Substitutions in a minibinder designed against the bacterial toxin HigB-2

Target, HigB-2: MIIVETPIFTKQLLSALSDEEYRQFQNMLLERPDAGKIIPGSGGLRKLRWAAEGRGKRGGLRVIYYWFTAKGTIILLFIYPKNMQDNLTPDQLKQLRMIVEEEYHE

Starting binder, 93 residues: SKLRKYRIQAILAKIYLRMFMDDPDLVSKKTGEPVKILEVTEDYIKYEVGGEIYTLPPSEFVKKAEEQPYKKELIFLAELYFKYLEKLKELEQ

Here is the predicted structure of the unmutated complex.
Amino acid sequence: MIIVETPIFTKQLLSALSDEEYRQFQNMLLERPDAGKIIPGSGGLRKLRWAAEGRGKRGGLRVIYYWFTAKGTIILLFIYPKNMQDNLTPDQLKQLRMIVEEEYHE
Amino acid sequence: SKLRKYRIQAILAKIYLRMFMDDPDLVSKKTGEPVKILEVTEDYIKYEVGGEIYTLPPSEFVKKAEEQPYKKELIFLAELYFKYLEKLKELEQ
């Protein structure tokens, strides 16, 4: 199982999680790649709610990712605090799916 | 190609910037006034500060955001968005 970060995700990650907290996240996601719910109409993009141990309910984060089940590859797209809304439009979901399929399918 | 790469990154940055449309913690640190991102396009960023609406090109928005300052994450994403848009313009010439 391989985790791939987009450059934008990597930059946002630096402000969102410590290295140890990100390791917790990666370990959880590698064990449960289907933990995020599929976003309806997205063609397989998943949204996950997650909080590092010791952060409590208010420290929760949301992650948007895609899981290529046959290849065992997870593409991490976005990470943001749960108090921000991710009103992704159908057009934006389509753009994200096309990006994942065209740039990261392999 | 570099053109395709920069276009993809600009799309991702634009989507990230839109997530600040409903960030209740987004304020000007200089004034304490709440800030709300209303619209993000390749030509402008429309936003509200203390009930007044402003529209600025991405490059000017970055300068304004640094002066307040707004959240570091927002400034970084706006800078990245502007940089990718500029790279696209350079490659399309």
């Amino acid at each position: 199982m391989i985790i791939v970060e987009t450059p934008i995700f990597t930059k946002q990650l630096l402000s969102a999680l410590s290295d140890e907290e990100y390791r917790q996240f990666q370990n959880m996601l590698l064990e449960r790649p289907d933990a995020g719910k599929i976003i309806p109409g997205s063609g397989g993009l998943r949204k996950l709610r997650w909080a590092a141990e010791g952060r409590g309910k208010r420290g929760g984060l949301r992650v948007i990712y895609y899981w290529f089940t046959a290849k065992g590859t997870i593409i991490l797209l976005f990470i943001y605090p749960k108090n921000m809304q991710d009103n992704l439009t159908p057009d934006q979901l389509k753009q994200l799916r096309m990006i994942v399929e065209e740039e990261y399918h392999e | 190609s570099k053109l395709r790469k920069y276009r993809i990154q600009a799309i991702l940055a634009k989507i990230y910037l839109r997530m600040f449309m409903d960030d209740p913690d987004l304020v000007s640190k200089k004034t304490g006034e709440p800030v709300k991102i209303l619209e993000v396009t390749e030509d402008y960023i429309k936003y509200e500060v203390g009930g007044e609406i402003y529209t600025l090109p991405p490059s000017e928005f970055v300068k304004k955001a640094e002066e307040q300052p707004y959240k570091k994450e927002l400034i970084f994403l706006a800078e990245l968005y502007f940089k990718y848009l500029e790279k696209l313009k350079e490659l399309e010439q």

The site on the target combines strand residues F78 and Y80, a helix bearing I8, K11, Q12 and S15, a second helical stretch from Q92 to E103, and a loop containing M84 and Q85. Binder helix 1 spans this surface, with support from helix 3. All structures and outcomes here come from computation, and no affinity has been measured.

The first mutant, A13Q/M19I, scores far below the starting design. In helix 1, A13 grazes target I8 and M19 rests against target F78 and Y80. The mutant cannot be placed reliably, so crowding by glutamine and a poor fit of the branched isoleucine are both only possibilities.

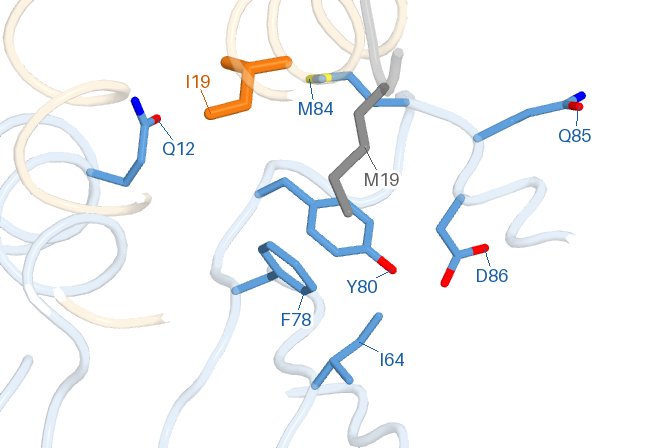
M19I, laid onto the earlier design's pose, with the old side chain gray, the new one orange and target Q12, I64, F78, Y80, M84, Q85 and D86 blue. Here and below, any dashes link polar atoms that lie close in one sampled model; some don't hold up in repeat predictions, and the text doesn't count them.

I11V/P24I is a poorer predicted binder than the start. I11 in helix 1 lies against target Q95 and I99, while loop residue P24 just reaches target N83. Valine may cover less of the target helix, and losing proline may loosen the loop, but there is no dependable model to check.

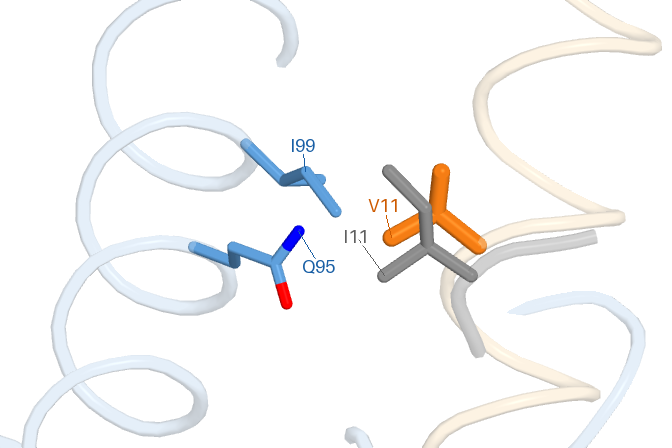
I11V beside target Q95 and I99.

R18E/F76N is predicted to improve binding, and both substitutions are carried forward. Glutamate at position 18 in helix 1 keeps the hydrogen bond to target Q92, though not arginine's packing against it. In helix 3, asparagine touches target K11 as phenylalanine did, and elsewhere binder L12 gains target I99. A polar neighbor may suit the lysine better, but the effects of the two substitutions cannot be separated.

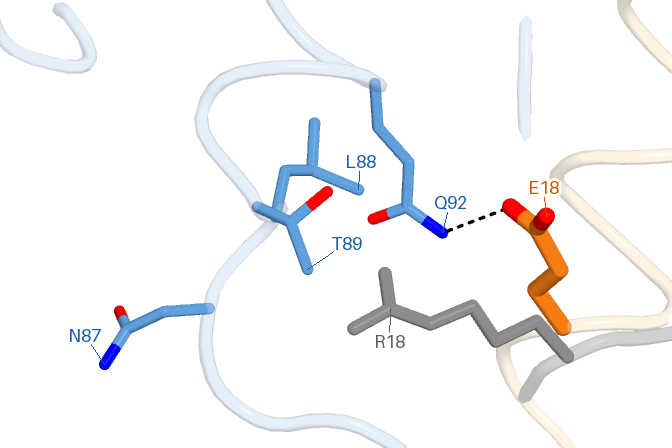
R18E with target N87, L88, T89 and Q92.

With I11R/L12N, predicted affinity falls far below that of the best design so far. These helix 1 residues together cover target T6, F78, Q95 and I99. No reliable complex emerges, plausibly because charged and polar groups are costly to bury against this largely nonpolar patch.

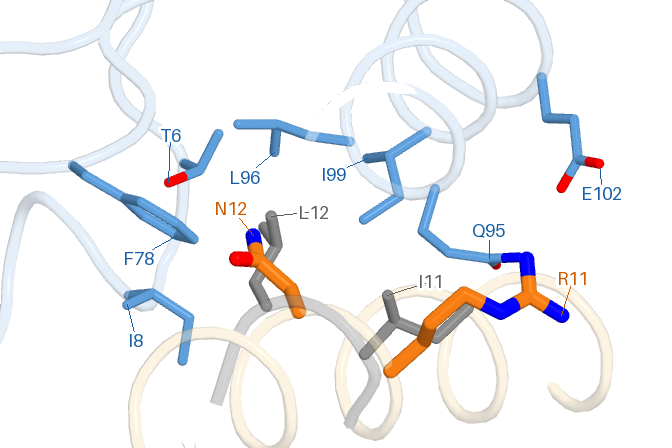
I11R/L12N with target T6, I8, F78, Q95, L96, I99 and E102.

For M19V/D23I, computed binding goes down sharply. Beforehand, M19 reaches target F78, Y80 and Q85, and loop residue D23 touches target M84; afterward, the binder's placement is uncertain. As with isoleucine, a branched residue at 19 may lack methionine's reach and flexibility, although neither is tested alone.

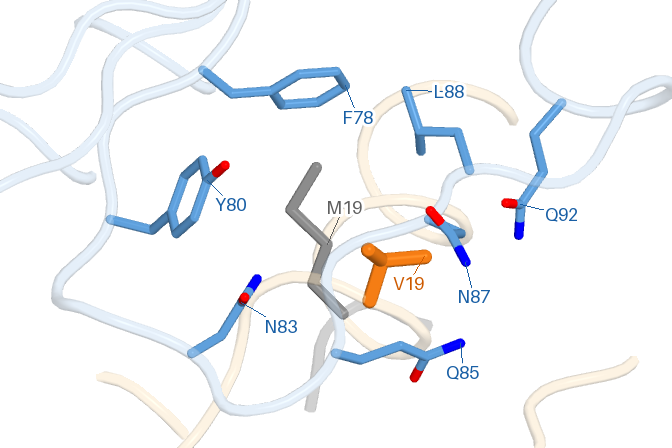
M19V with target F78, Y80, N83, Q85, N87, L88 and Q92.

M19R/F20H is predicted to impair binding. Arginine loses target F78, lying instead against target Y80 and L88 and hydrogen bonding to the backbone of Q85 and N87. Next along helix 1, histidine retains phenylalanine's contact with target M84. The added hydrogen bonds seem not to repay the loss of hydrophobic packing.

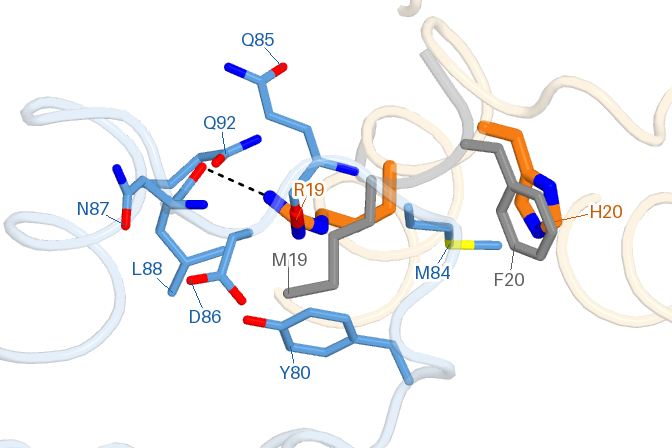
M19R/F20H with target Y80, M84, Q85, D86, N87, L88 and Q92.

E18D/D25L is a much poorer predicted binder. E18 hydrogen bonds to target Q92, and loop residue D25 to target N83. Aspartate may be too short for the first bond and a leucine side chain cannot form the second, though the mutant gives no trustworthy structure.

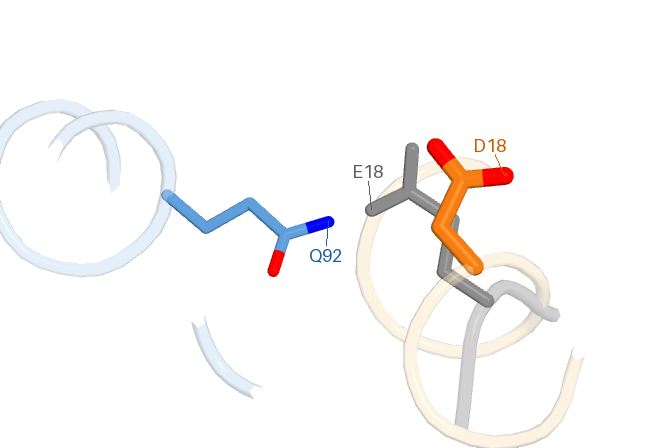
E18D beside target Q92.

D22A/E73N leaves predicted affinity about the same and is not kept. Alanine in helix 1 preserves the contact with target Q85, while position 73 in helix 3 trades packing against target S15 for a hydrogen bond to target Q12. Neither carboxylate appears essential.

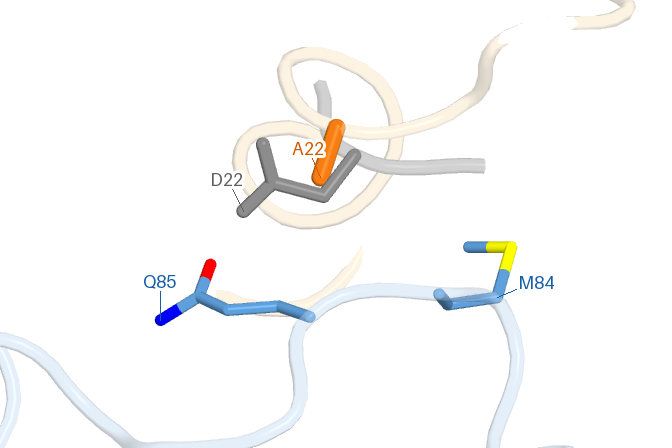
D22A with target M84 and Q85.

F20I/E73T scores below the best design so far. Isoleucine still meets target M84, but threonine leaves target S15 and only brushes target Q12 and M84. Binder M19 also exchanges target F78 for L88, so looser packing in both helices may contribute.

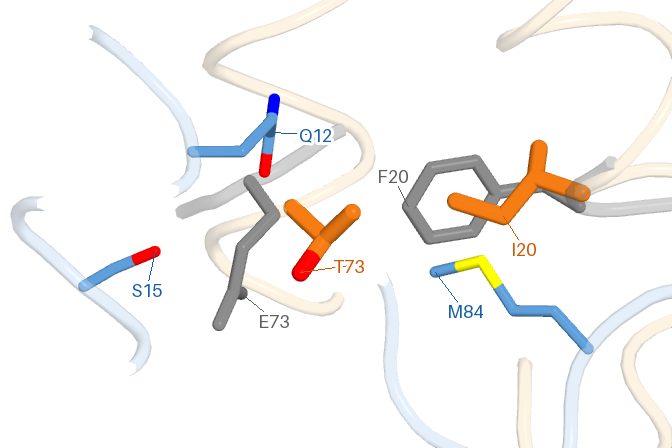
F20I/E73T with target Q12, S15 and M84.

With D22G/L77A, predicted affinity rises sharply, and this mutant becomes the best design so far. Position 22 gives up its steady contact with target Q85, as does position 77 in helix 3 with target Q12. Meanwhile, binder L12 and A13 settle against target I8, and E73 gains a hydrogen bond to target S15. Smaller side chains may let the helices seat differently. However, L12 loses target I99, and Y16 loses target F78 and a hydrogen bond to the target I79 backbone, so the contacts do not fully explain the gain.

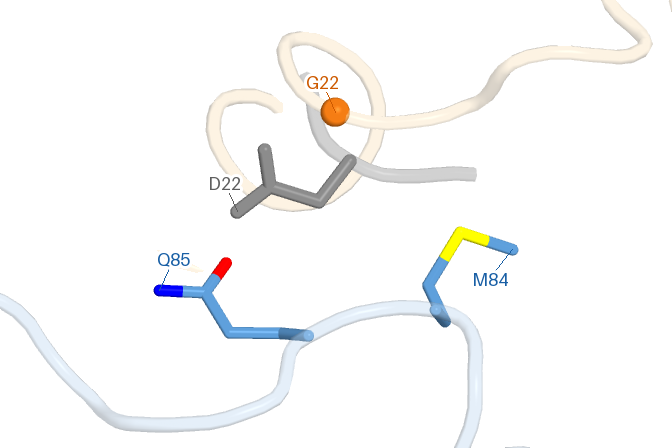
D22G with target M84 and Q85.

L12F/E18Y is a poorer predicted binder. Phenylalanine keeps leucine's contacts with target T6, I8 and F78 and adds target L77, L96 and I99. Tyrosine replaces the hydrogen bond to target Q92 with one to the target N87 backbone and lies along Q85, L88 and Q92. Binder A13 and L80 both lose target I8, suggesting that the added bulk displaces packing elsewhere.

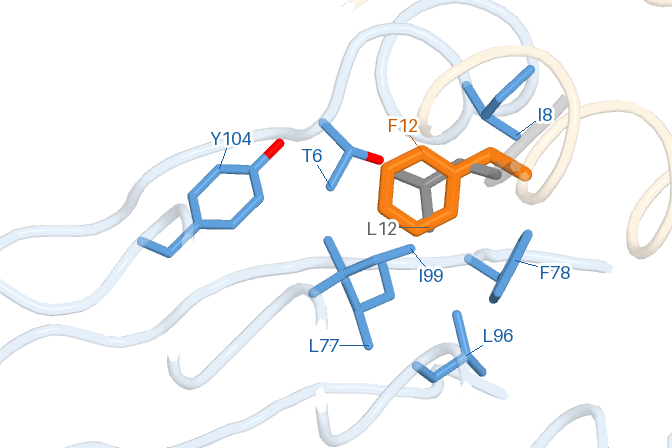
L12F with target T6, I8, L77, F78, L96, I99 and Y104.

For F20V/K71D, computed binding goes down steeply. Valine still touches target M84, whereas loop position 71 loses its faint contact with that residue, and E73 shifts its packing from target S15 to M84. Valine may cover the methionine less well than an aromatic ring, but the size of the drop is unexplained.

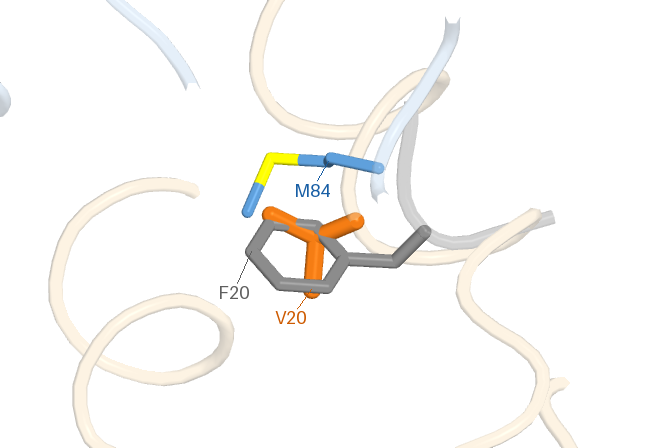
F20V beside target M84.

Y16E/E18R scores far below the best design so far. Glutamate at 16, in helix 1, keeps tyrosine's contacts with target I8 and Q12 and adds a salt bridge to target K11. Arginine bonds to the target N87 backbone in place of Q92. Binder Q9, L12 and A13 lose target P7, T6 and I8, respectively, which may outweigh the new charge pair.

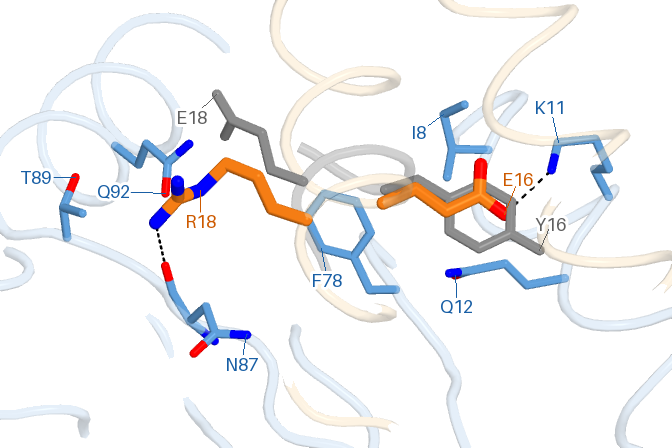
Y16E/E18R with target I8, K11, Q12, F78, N87, T89 and Q92.

I15L/E73D is predicted to impair binding severely. In helix 1, leucine meets target F78, Q92 and L96 just as isoleucine does. Aspartate keeps the hydrogen bond to target S15 without the packing, and A13 loses target I8. These modest changes do not account for so large a drop, though exact side-chain shape may matter.

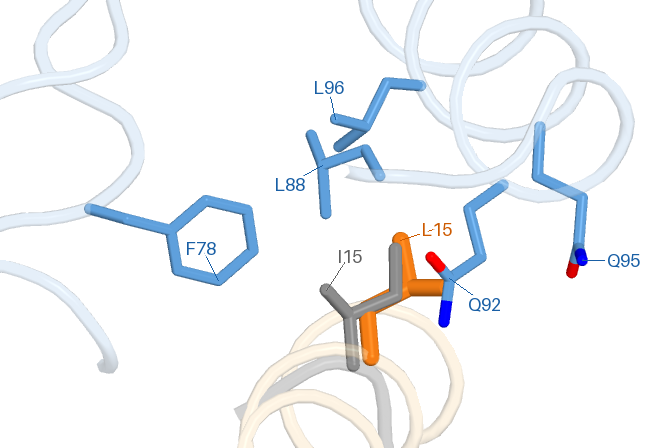
I15L with target F78, L88, Q92, Q95 and L96.

With R4H/I11W, predicted affinity falls. Histidine, early in helix 1, retains the contact with target E102 and adds a hydrogen bond to target E103, while tryptophan extends beyond target Q95 and I99 to M98. The contacts offer no clear cause; losing a positive charge near two glutamates, or accommodating a bulky ring, may carry a cost.

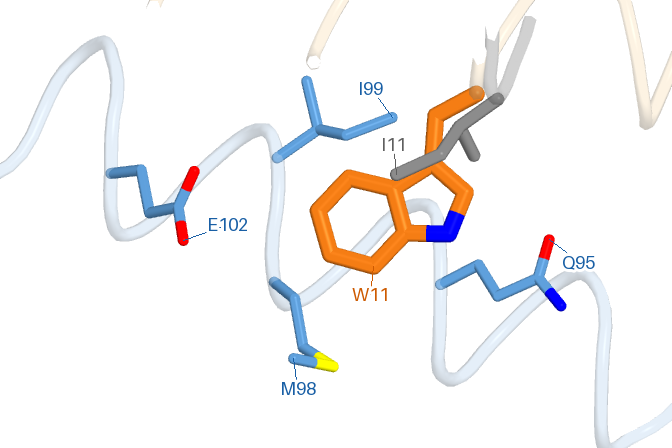
I11W with target Q95, M98, I99 and E102.

D23M/K71V scores below the best design so far. Both loop positions originally just graze target M84; now methionine rests on target Q85 and valine on M84. The binder shifts, restoring the earlier Y16 contacts and that of L12 with target I99, but drawing L12 and A13 off target I8. Hydrophobic loop contacts may thus come at the expense of a better seating.

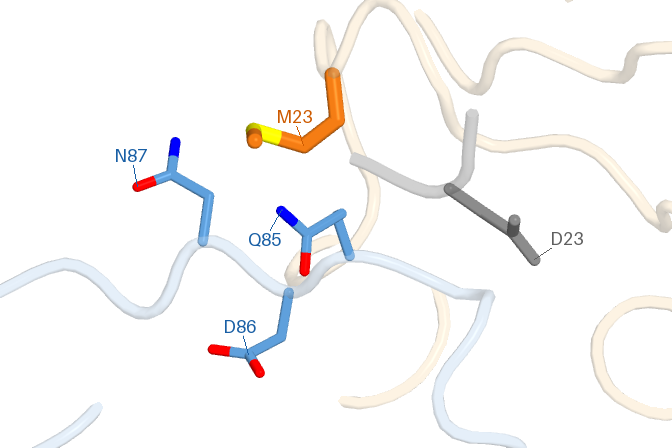
D23M, with the old binder laid onto the new pose, near target Q85, D86 and N87.

The best design overall carries R18E/D22G/F76N/L77A and is a far better predicted binder than the start, with a confidently modelled interface.

Final binder: SKLRKYRIQAILAKIYLEMFMGDPDLVSKKTGEPVKILEVTEDYIKYEVGGEIYTLPPSEFVKKAEEQPYKKELINAAELYFKYLEKLKELEQ

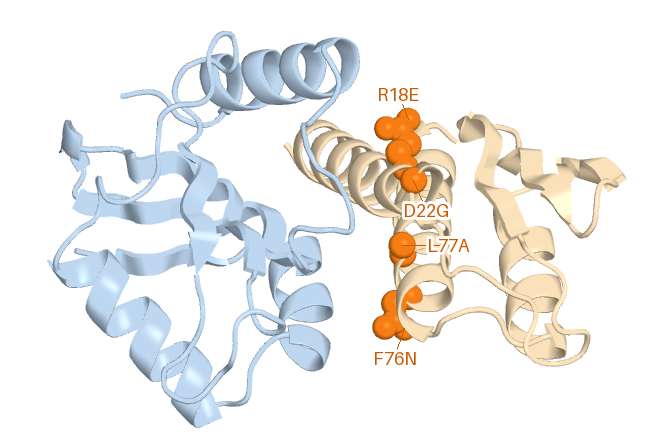
The final complex, with the target pale blue, the binder pale orange and side chains that differ from the start as orange spheres.

Against this target, the predictions favor a hydrophobic face on binder helix 1: I8 and I11 against target I99, L12, I15 and M19 around target F78, a small A13 and aromatic Y16 on target I8, and aromatic F20 on target M84. Around that face they favor polar residues, with R4 near target E102, E18 at Q92, E73 at S15 and N76 at K11, together with small residues at binder positions 22 and 77. Because the substitutions come in pairs, each individual preference is an inference. The predictions argue against putting charge into the hydrophobic face, swapping M19 or F20 for valine or isoleucine, shortening the two glutamates to aspartate, and enlarging positions 11 or 12 merely to add contacts.